A binder for region 2 of a Planococcaceae RNA polymerase sigma-70 protein faced a mixed chemical problem. The helices at this site presented aromatic and aliphatic side chains among acids, glutamines and an arginine, so a partner had to cover oily surface while leaving the polar groups paired or open to water.

Target sequence: MTTDERLIIRLSNQEQQSLVDLYDRYSQLLWKISYRAVADDAICEQILRQVFQDVWARPHDFNIGKKLSILLVECCQSKIRLLTMQKSS

Starting minibinder, 65 residues: SHKQKKIDALRFLKMIKQMIGPDNVSMVSFAKDYVAKAVAAELASGEPPSPEDELIEKFKREVFQ

Predicted starting complex, target first:
């Protein structure tokens, strides 16, 4: 069983350390993706907060037969689009 | 770098307080433990002062005050 498969199970069980472990594993990747799109620390913090908020609130949405890394990146890109749309309008 | 990991950990604590609320003692405690591990690793590293120290101090004011 992979580290990510264990993380998904632990998140589904609402194990609090699992959110820490998820952040430790993926925060730098998601930050880099966000910062390349929006070079603003506060907006990037908001993007990451919304991603991790979604995982914590609805862990089952991240257990749907795709790799966790892909789902996290897709979630991050969706938040980027939403926040940059709001700014440009 | 160990200073960047410290910044990342402080950012996480800020996120947890905003996302879950400062009154969730258990989850805030897990985030504080994560920060403590990053602080211990940075102290053990012996890294010299750098521009990241200003950002670290900013985050400390935001999350601990």
């Amino acid at each position: 069983m992979t580290t990510d498969e264990r993380l998904i199970i632990r998140l589904s069980n609402q194990e609090q350390q699992s959110l820490v472990d998820l952040y430790d594993r993926y925060s730098q990747l998601l930050w880099k993706i966000s910062y390349r799109a929006v070079a603003d620390d506060a907006i990037c913090e908001q993007i990451l907060r919304q991603v991790f908020q979604d995982v914590w609130a609805r862990p089952h949405d991240f257990n749907i037969g795709k790799k966790l890394s892909i789902l996290l990146v897709e979630c991050c890109q969706s938040k980027i689009r939403l926040l940059t749309m709001q700014k440009s309008s | 770098s160990h200073k960047q990991k410290k910044i990342d950990a402080l950012r996480f604590l800020k996120m947890i307080k905003q996302m879950i609320g400062p009154d969730n003692v258990s989850m805030v405690s897990f985030a504080k433990d994560y920060v403590a591990k990053a602080v211990a690793a940075e102290l053990a590293s012996g890294e010299p002062p750098s521009p990241e120290d200003e950002l670290i101090e900013k985050f400390k004011r935001e999350v601990f005050q």

All structures and binding outcomes described here were computed predictions, and none was measured in an experiment.

In the starting model, the binder's first helix laid F12, M15 and M19 across a nonpolar patch that included target Y23 and F52. Its second helix ran along target Q16, V20 and D24. Each variant was made from the parent sequence, meaning the best design up to that point, and was compared with it.

## Variant 1: F12I and Q18I

With F12I and Q18I, the binder's predicted hold on the target became far looser. In the first helix, binder F12 had rested against target L19, V20 and Y23, while binder Q18 had hydrogen-bonded to target R49. Isoleucine offers neither a broad ring nor a polar tip, and its branching suits helices less well. Either substitution could have been costly, but the variant could not be placed reliably, and the parent sequence was retained.

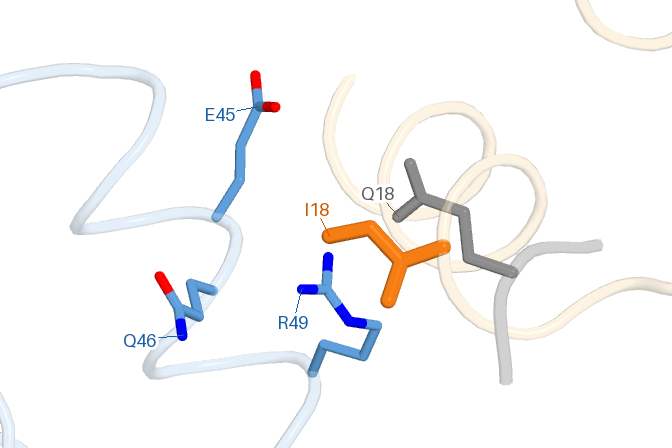
Q18I is shown near target E45, Q46 and R49, with the variant laid onto the earlier pose, the old side chain in gray, the new one in orange and target residues in blue. Each close-up shows one of several predicted models, with close polar atoms joined by dashes; some don't hold up in repeat predictions, and the text doesn't count them.

## Variant 2: M27Y and Y34N

Relative to the parent sequence, M27Y with Y34N was predicted to strongly disfavor complex formation. In the second helix, binder M27 had touched target Q16 and L19. Binder Y34 had covered target V20, Y23 and D24 and hydrogen-bonded to that aspartate. Asparagine probably lacked the reach to replace the ring, and a rigid tyrosine may have fitted poorly where methionine had been. No dependable pose emerged to test either idea, and neither substitution was kept.

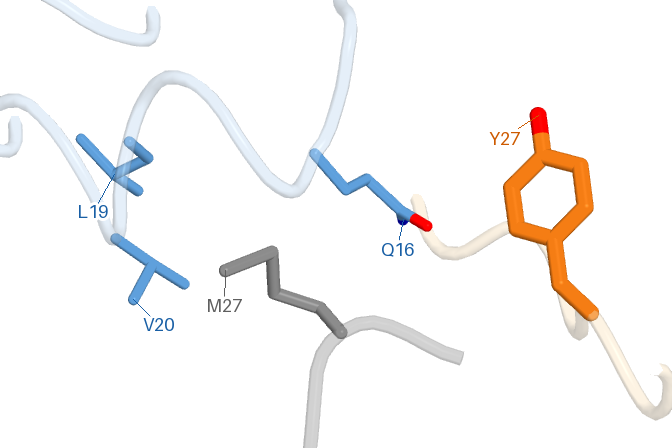
M27Y is overlaid on the earlier pose beside target Q16, L19 and V20.

## Variant 3: D8I, M15Y and M19I

The binder was altered by D8I, M15Y and M19I, and its modelled grip loosened greatly. Binder M15 had nestled among target Y23, L48, R49 and F52. Tyrosine met target E45 but lost L48 and F52, while binder I19 lay against target R49 and Q53 without reaching F52 or W56 as methionine had. Binder I8 kept a backbone hydrogen bond to target Y23 but gave up the bond to Q28, and the salt bridge from binder K5 to target D24 also disappeared. Poorer coverage of the nonpolar patch plausibly compounded these polar losses, and the set was dropped.

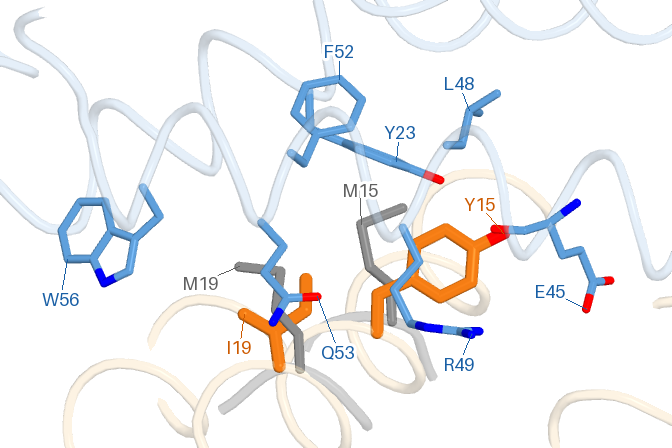
M15Y and M19I are shown with target Y23, E45, L48, R49, F52, Q53 and W56.

## Variant 4: M15Y and Y34R

By prediction, M15Y and Y34R left the binder binding far less tightly, so the parent sequence stood. The complex was too uncertain for new contacts to be assigned. Tyrosine may again have been a poor match for the space around binder M15, and arginine, although able in principle to pair with target D24, might not have reproduced the flat cover that binder Y34 gave target V20 and Y23.

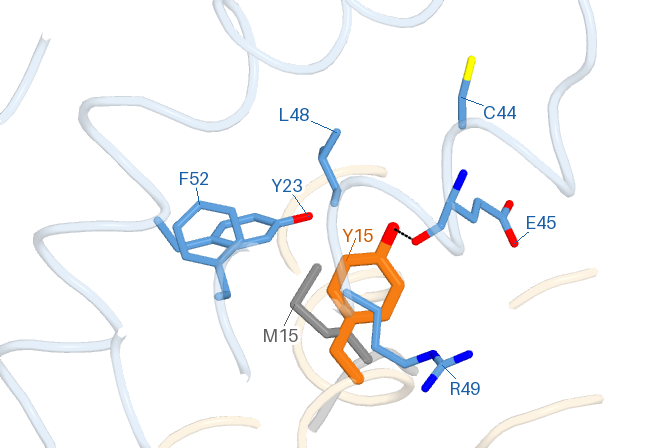
M15Y is shown among target Y23, C44, E45, L48, R49 and F52.

## Variant 5: I20F and F30L

The substitutions I20F and F30L gave a tighter predicted hold. Binder I20 had only grazed target W56, whereas phenylalanine settled against both W56 and target L19. Binder F12 and M27 in turn lost their contact with L19. The smaller binder L30 stayed on target Q16 but let go of Q17. Better burial of the tryptophan was a plausible source of the gain, although the substitutions were not tested separately. Both were carried forward.

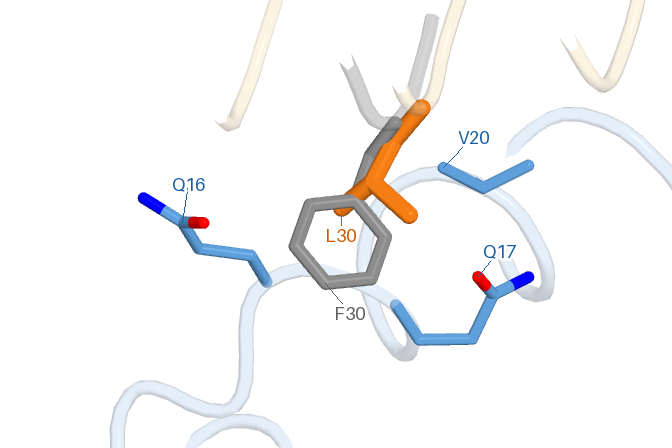
F30L is shown beside target Q16, Q17 and V20.

## Variant 6: F12L and F20N

Against the new parent sequence, F12L with F20N appeared in the model to disfavor complex formation. Binder L12 still touched target V20 and Y23, but binder N20 made no lasting contact where the ring had met target L19 and W56. Binder M27 picked up those target residues, apparently without making up the difference. This was consistent with a useful ring at binder position 20, though shrinking position 12 could also have mattered. Neither substitution was kept.

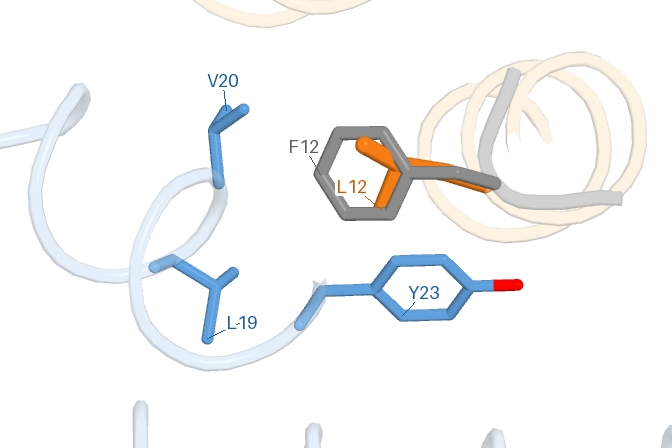
F12L is shown with target L19, V20 and Y23.

## Variant 7: K5H and F12W

Altering the binder by K5H and F12W kept its computed grip about as it was. Binder W12 extended beyond target V20 and Y23 to L19 and F52, while binder M15 lost its own contact with F52. Binder H5 only brushed target D24, where lysine had formed a salt bridge. The added packing, which included binder M27 against target W56, may have offset these losses. The parent sequence was retained.

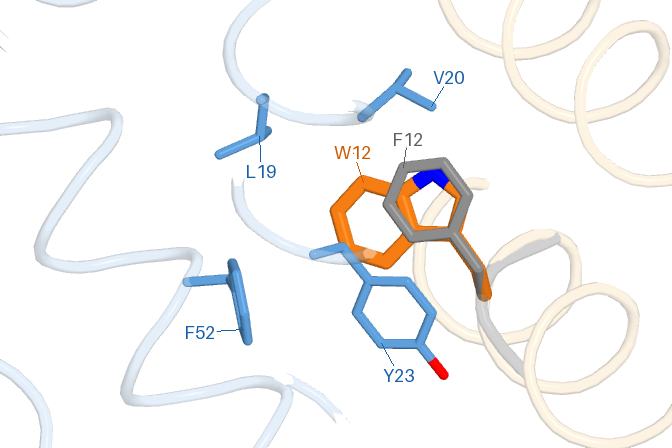
F12W is shown with target L19, V20, Y23 and F52.

## Variant 8: K14A, F20L and L30Q

Together, K14A, F20L and L30Q were expected to leave the binder less tightly bound. Binder A14 could not maintain the salt bridge to target E45. Binder L20 lost target L19 and scarcely reached W56, suggesting that nonpolar character alone did not replace the ring. Binder Q30 gained hydrogen bonds to target Q16 and the backbone of Q17, but such bonds compete with water and may have repaid little. The set was not carried forward.

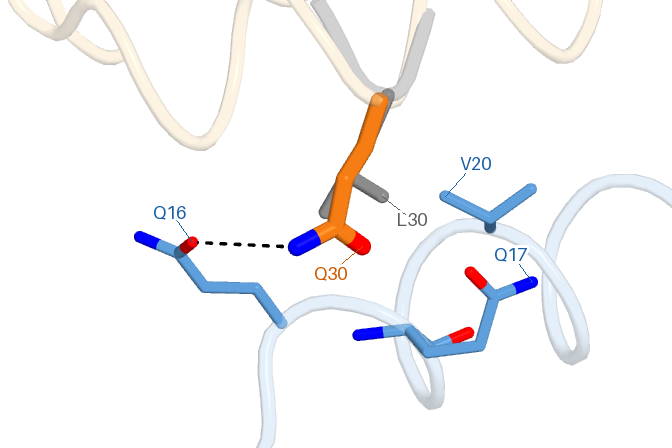
L30Q is shown beside target Q16, Q17 and V20.

## Variant 9: R11Y, M19V and Y34D

After R11Y, M19V and Y34D, the predicted hold was far looser, and the parent sequence stayed. Binder R11 had leaned on target W31 and paired with E45, and binder M19 now lay along target R49 and Q53 in the parent sequence. The variant removed that positive charge, shortened the methionine, and put an acid where binder Y34 had faced target D24. Charge repulsion and lost packing were reasonable suspects, but there was no trustworthy pose to confirm them.

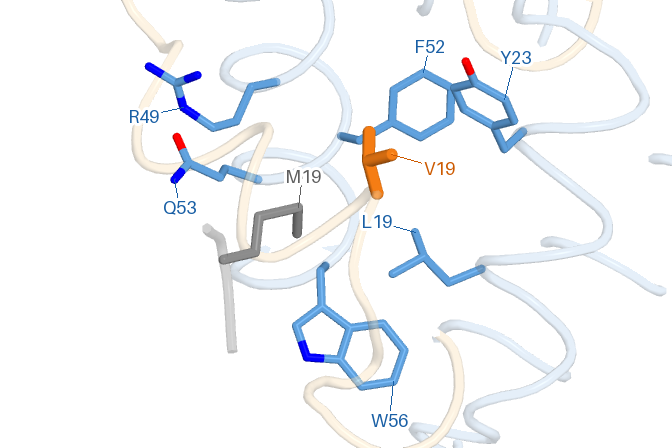
M19V is overlaid on the earlier pose among target L19, Y23, R49, F52, Q53 and W56.

## Variant 10: Q18K and N24S

Relative to the parent sequence, Q18K with N24S seemed to leave predicted complex formation essentially unaffected. Binder K18 lost the hydrogen bond to target R49 and brought a like charge close, yet still lay against the arginine. In the loop, binder S24 gave up only a marginal contact with target Q16. Retained packing, along with renewed contact between binder M27 and target L19, may have cushioned the repulsion. Neither substitution was adopted.

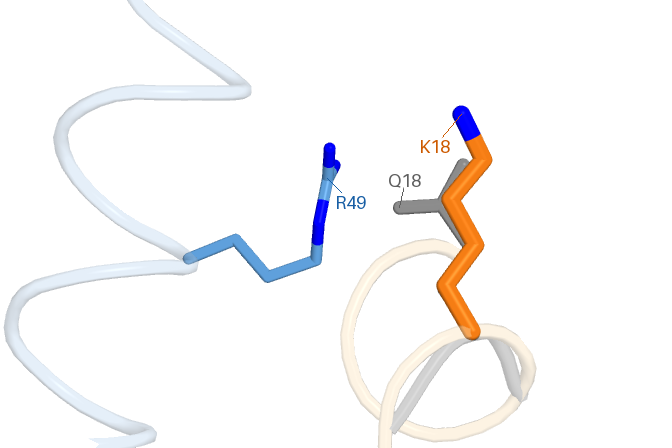
Q18K is shown next to target R49.

## Variant 11: Q18E, S45G and F64L

The binder received Q18E, S45G and F64L, and its modelled grip tightened. Binder E18 kept the packing against target R49 and replaced a neutral hydrogen bond with a salt bridge, as glutamate's similar shape and negative charge allowed. Binder positions 45 and 64 had no persistent target contact before or after. The charge pair was therefore the most direct explanation, though indirect effects of the others could not be excluded. All three entered the parent sequence.

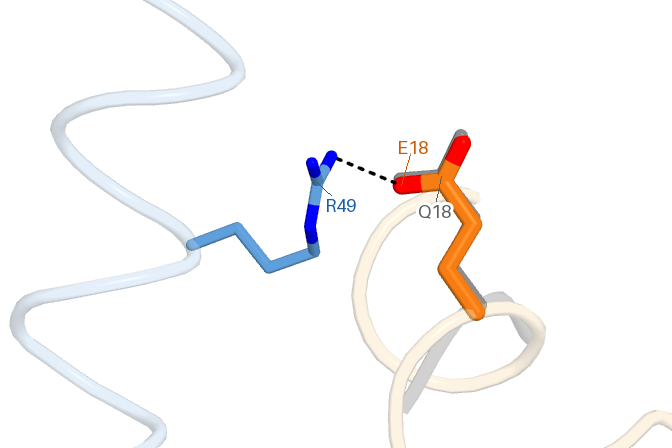
Q18E is shown next to target R49.

## Variant 12: N24A and L30F

In the prediction, N24A and L30F left the binder binding far less tightly, with no credible arrangement on the target. Binder N24 had merely skimmed target Q16, and binder L30 had rested on it. These contacts did not explain so large a decline, especially as the starting design had accommodated F30. Alanine may have disturbed the loop, or the ring may have suited the altered sequence less well. Both were discarded.

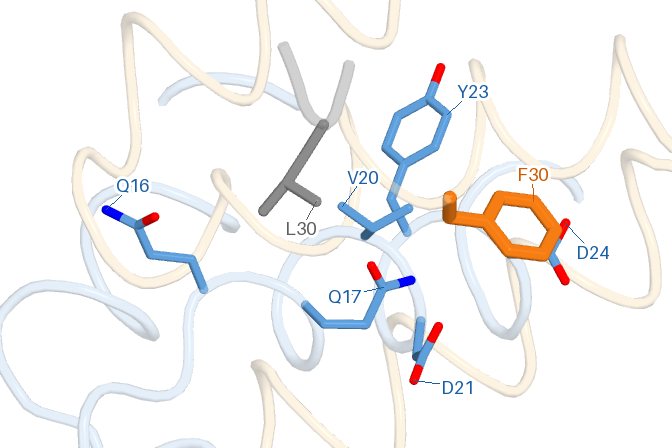
L30F is overlaid on the earlier pose with target Q16, Q17, V20, D21, Y23 and D24.

## Variant 13: K6V, G45S and F59L

The effect of K6V, G45S and F59L was a tighter computed hold. Binder positions 6 and 45 remained without steady target contacts, and L59 in the binder's third helix came only into glancing contact with target E45. Elsewhere, binder M27 regained target L19. The contacts explained little, although a subtle adjustment of the helical bundle was possible. All three were carried forward, returning binder position 45 to serine.

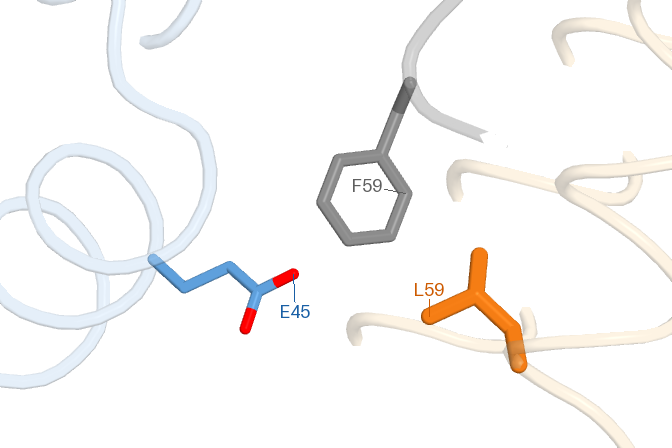
F59L is shown near target E45, with the old binder laid onto the new pose.

## Variant 14: R11M and Y34H

Compared with that parent sequence, R11M with Y34H was predicted to disfavor complex formation. Binder R11 had formed salt bridges with target D41 and E45 while lying against W31, whereas methionine only touched E45. Binder H34 preserved the hydrogen bond to target D24 and contact with V20, but lost Y23. Binder D8 also lost its backbone bond to Y23, and binder M15 slipped from target L48. Both charge pairing and central packing seemed to suffer, and the pair was dropped.

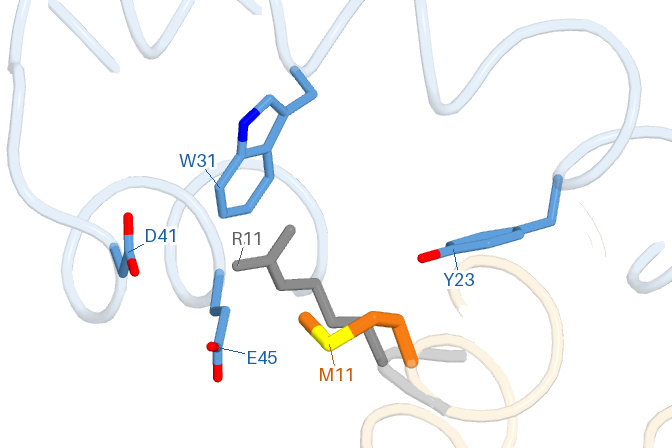
R11M is shown with target Y23, W31, D41 and E45.

## Variant 15: D8L, R11T and M15F

The binder was altered by D8L, R11T and M15F, which loosened its predicted grip. Binder L8 traded the hydrogen bond to target Q28 for packing against target S27, Q28 and W31. Binder T11 lost arginine's salt bridges and its contact with W31, and binder F15 reached target E45 but no longer F52. The new nonpolar contacts apparently did not repay these losses, and the parent sequence was kept.

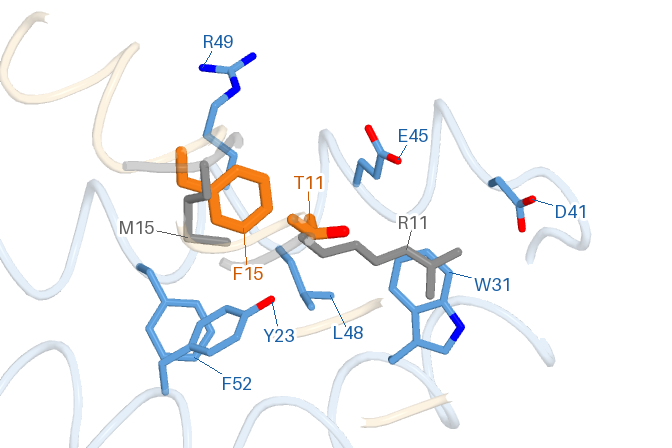
M15F and R11T are shown among target Y23, W31, D41, E45, L48, R49 and F52.

## Variant 16: M27F and S50G

As modelled, M27F and S50G left the binder binding about as tightly as before. Binder F27 kept target Q16 and L19 and added W56, while binder position 50, in a loop, formed no stable contact either way. The extra ring may have contributed little because binder F20 already lay against W56. Neither substitution was adopted.

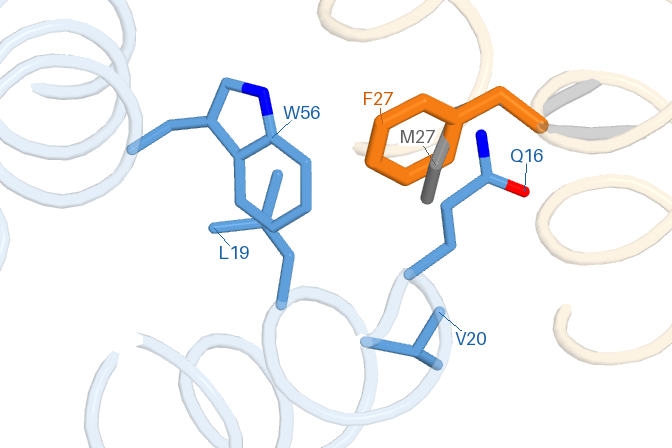
M27F is shown with target Q16, L19, V20 and W56.

## The resulting design

Variant 13 was the best overall, with predicted binding far better than that of the starting design.

Final sequence: SHKQKVIDALRFLKMIKEMFGPDNVSMVSLAKDYVAKAVAAELASGEPPSPEDELIEKLKREVLQ

It differed from the start by K6V, Q18E, I20F, F30L, F59L and F64L, and its interface was modelled with confidence.

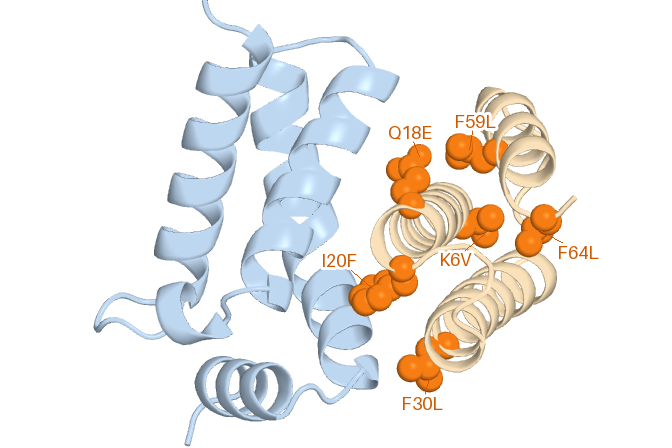
The whole final complex is shown with the target in pale blue, the binder in pale orange and the side chains that differ from the start as orange spheres.

## What this target wanted from a binder

The predictions favored a nonpolar center, with binder F12 on target V20 and Y23, a flexible binder M15 reaching target L48 and F52, and an aromatic binder F20 against target L19 and W56. Binder Y34 supplied both ring packing and a hydrogen bond to target D24. Binder M19, M27 and L30 completed this surface, and larger rings at binder positions 12 and 27 brought no net advantage in the combinations tried.

Around that center, the favored designs matched charges: binder K5 with target D24, binder R11 with target D41 and E45, binder K14 with target E45, and binder E18 with target R49. Binder D8 and S26 added hydrogen bonds to target Q28 and Q16, respectively.

Because substitutions always came in groups, preferences at single positions remained inferences. With that limit, the predictions argued against rings at binder position 15, short branched residues at 19, smaller side chains at 20, neutral replacements for R11, and any of the tested substitutes for Y34.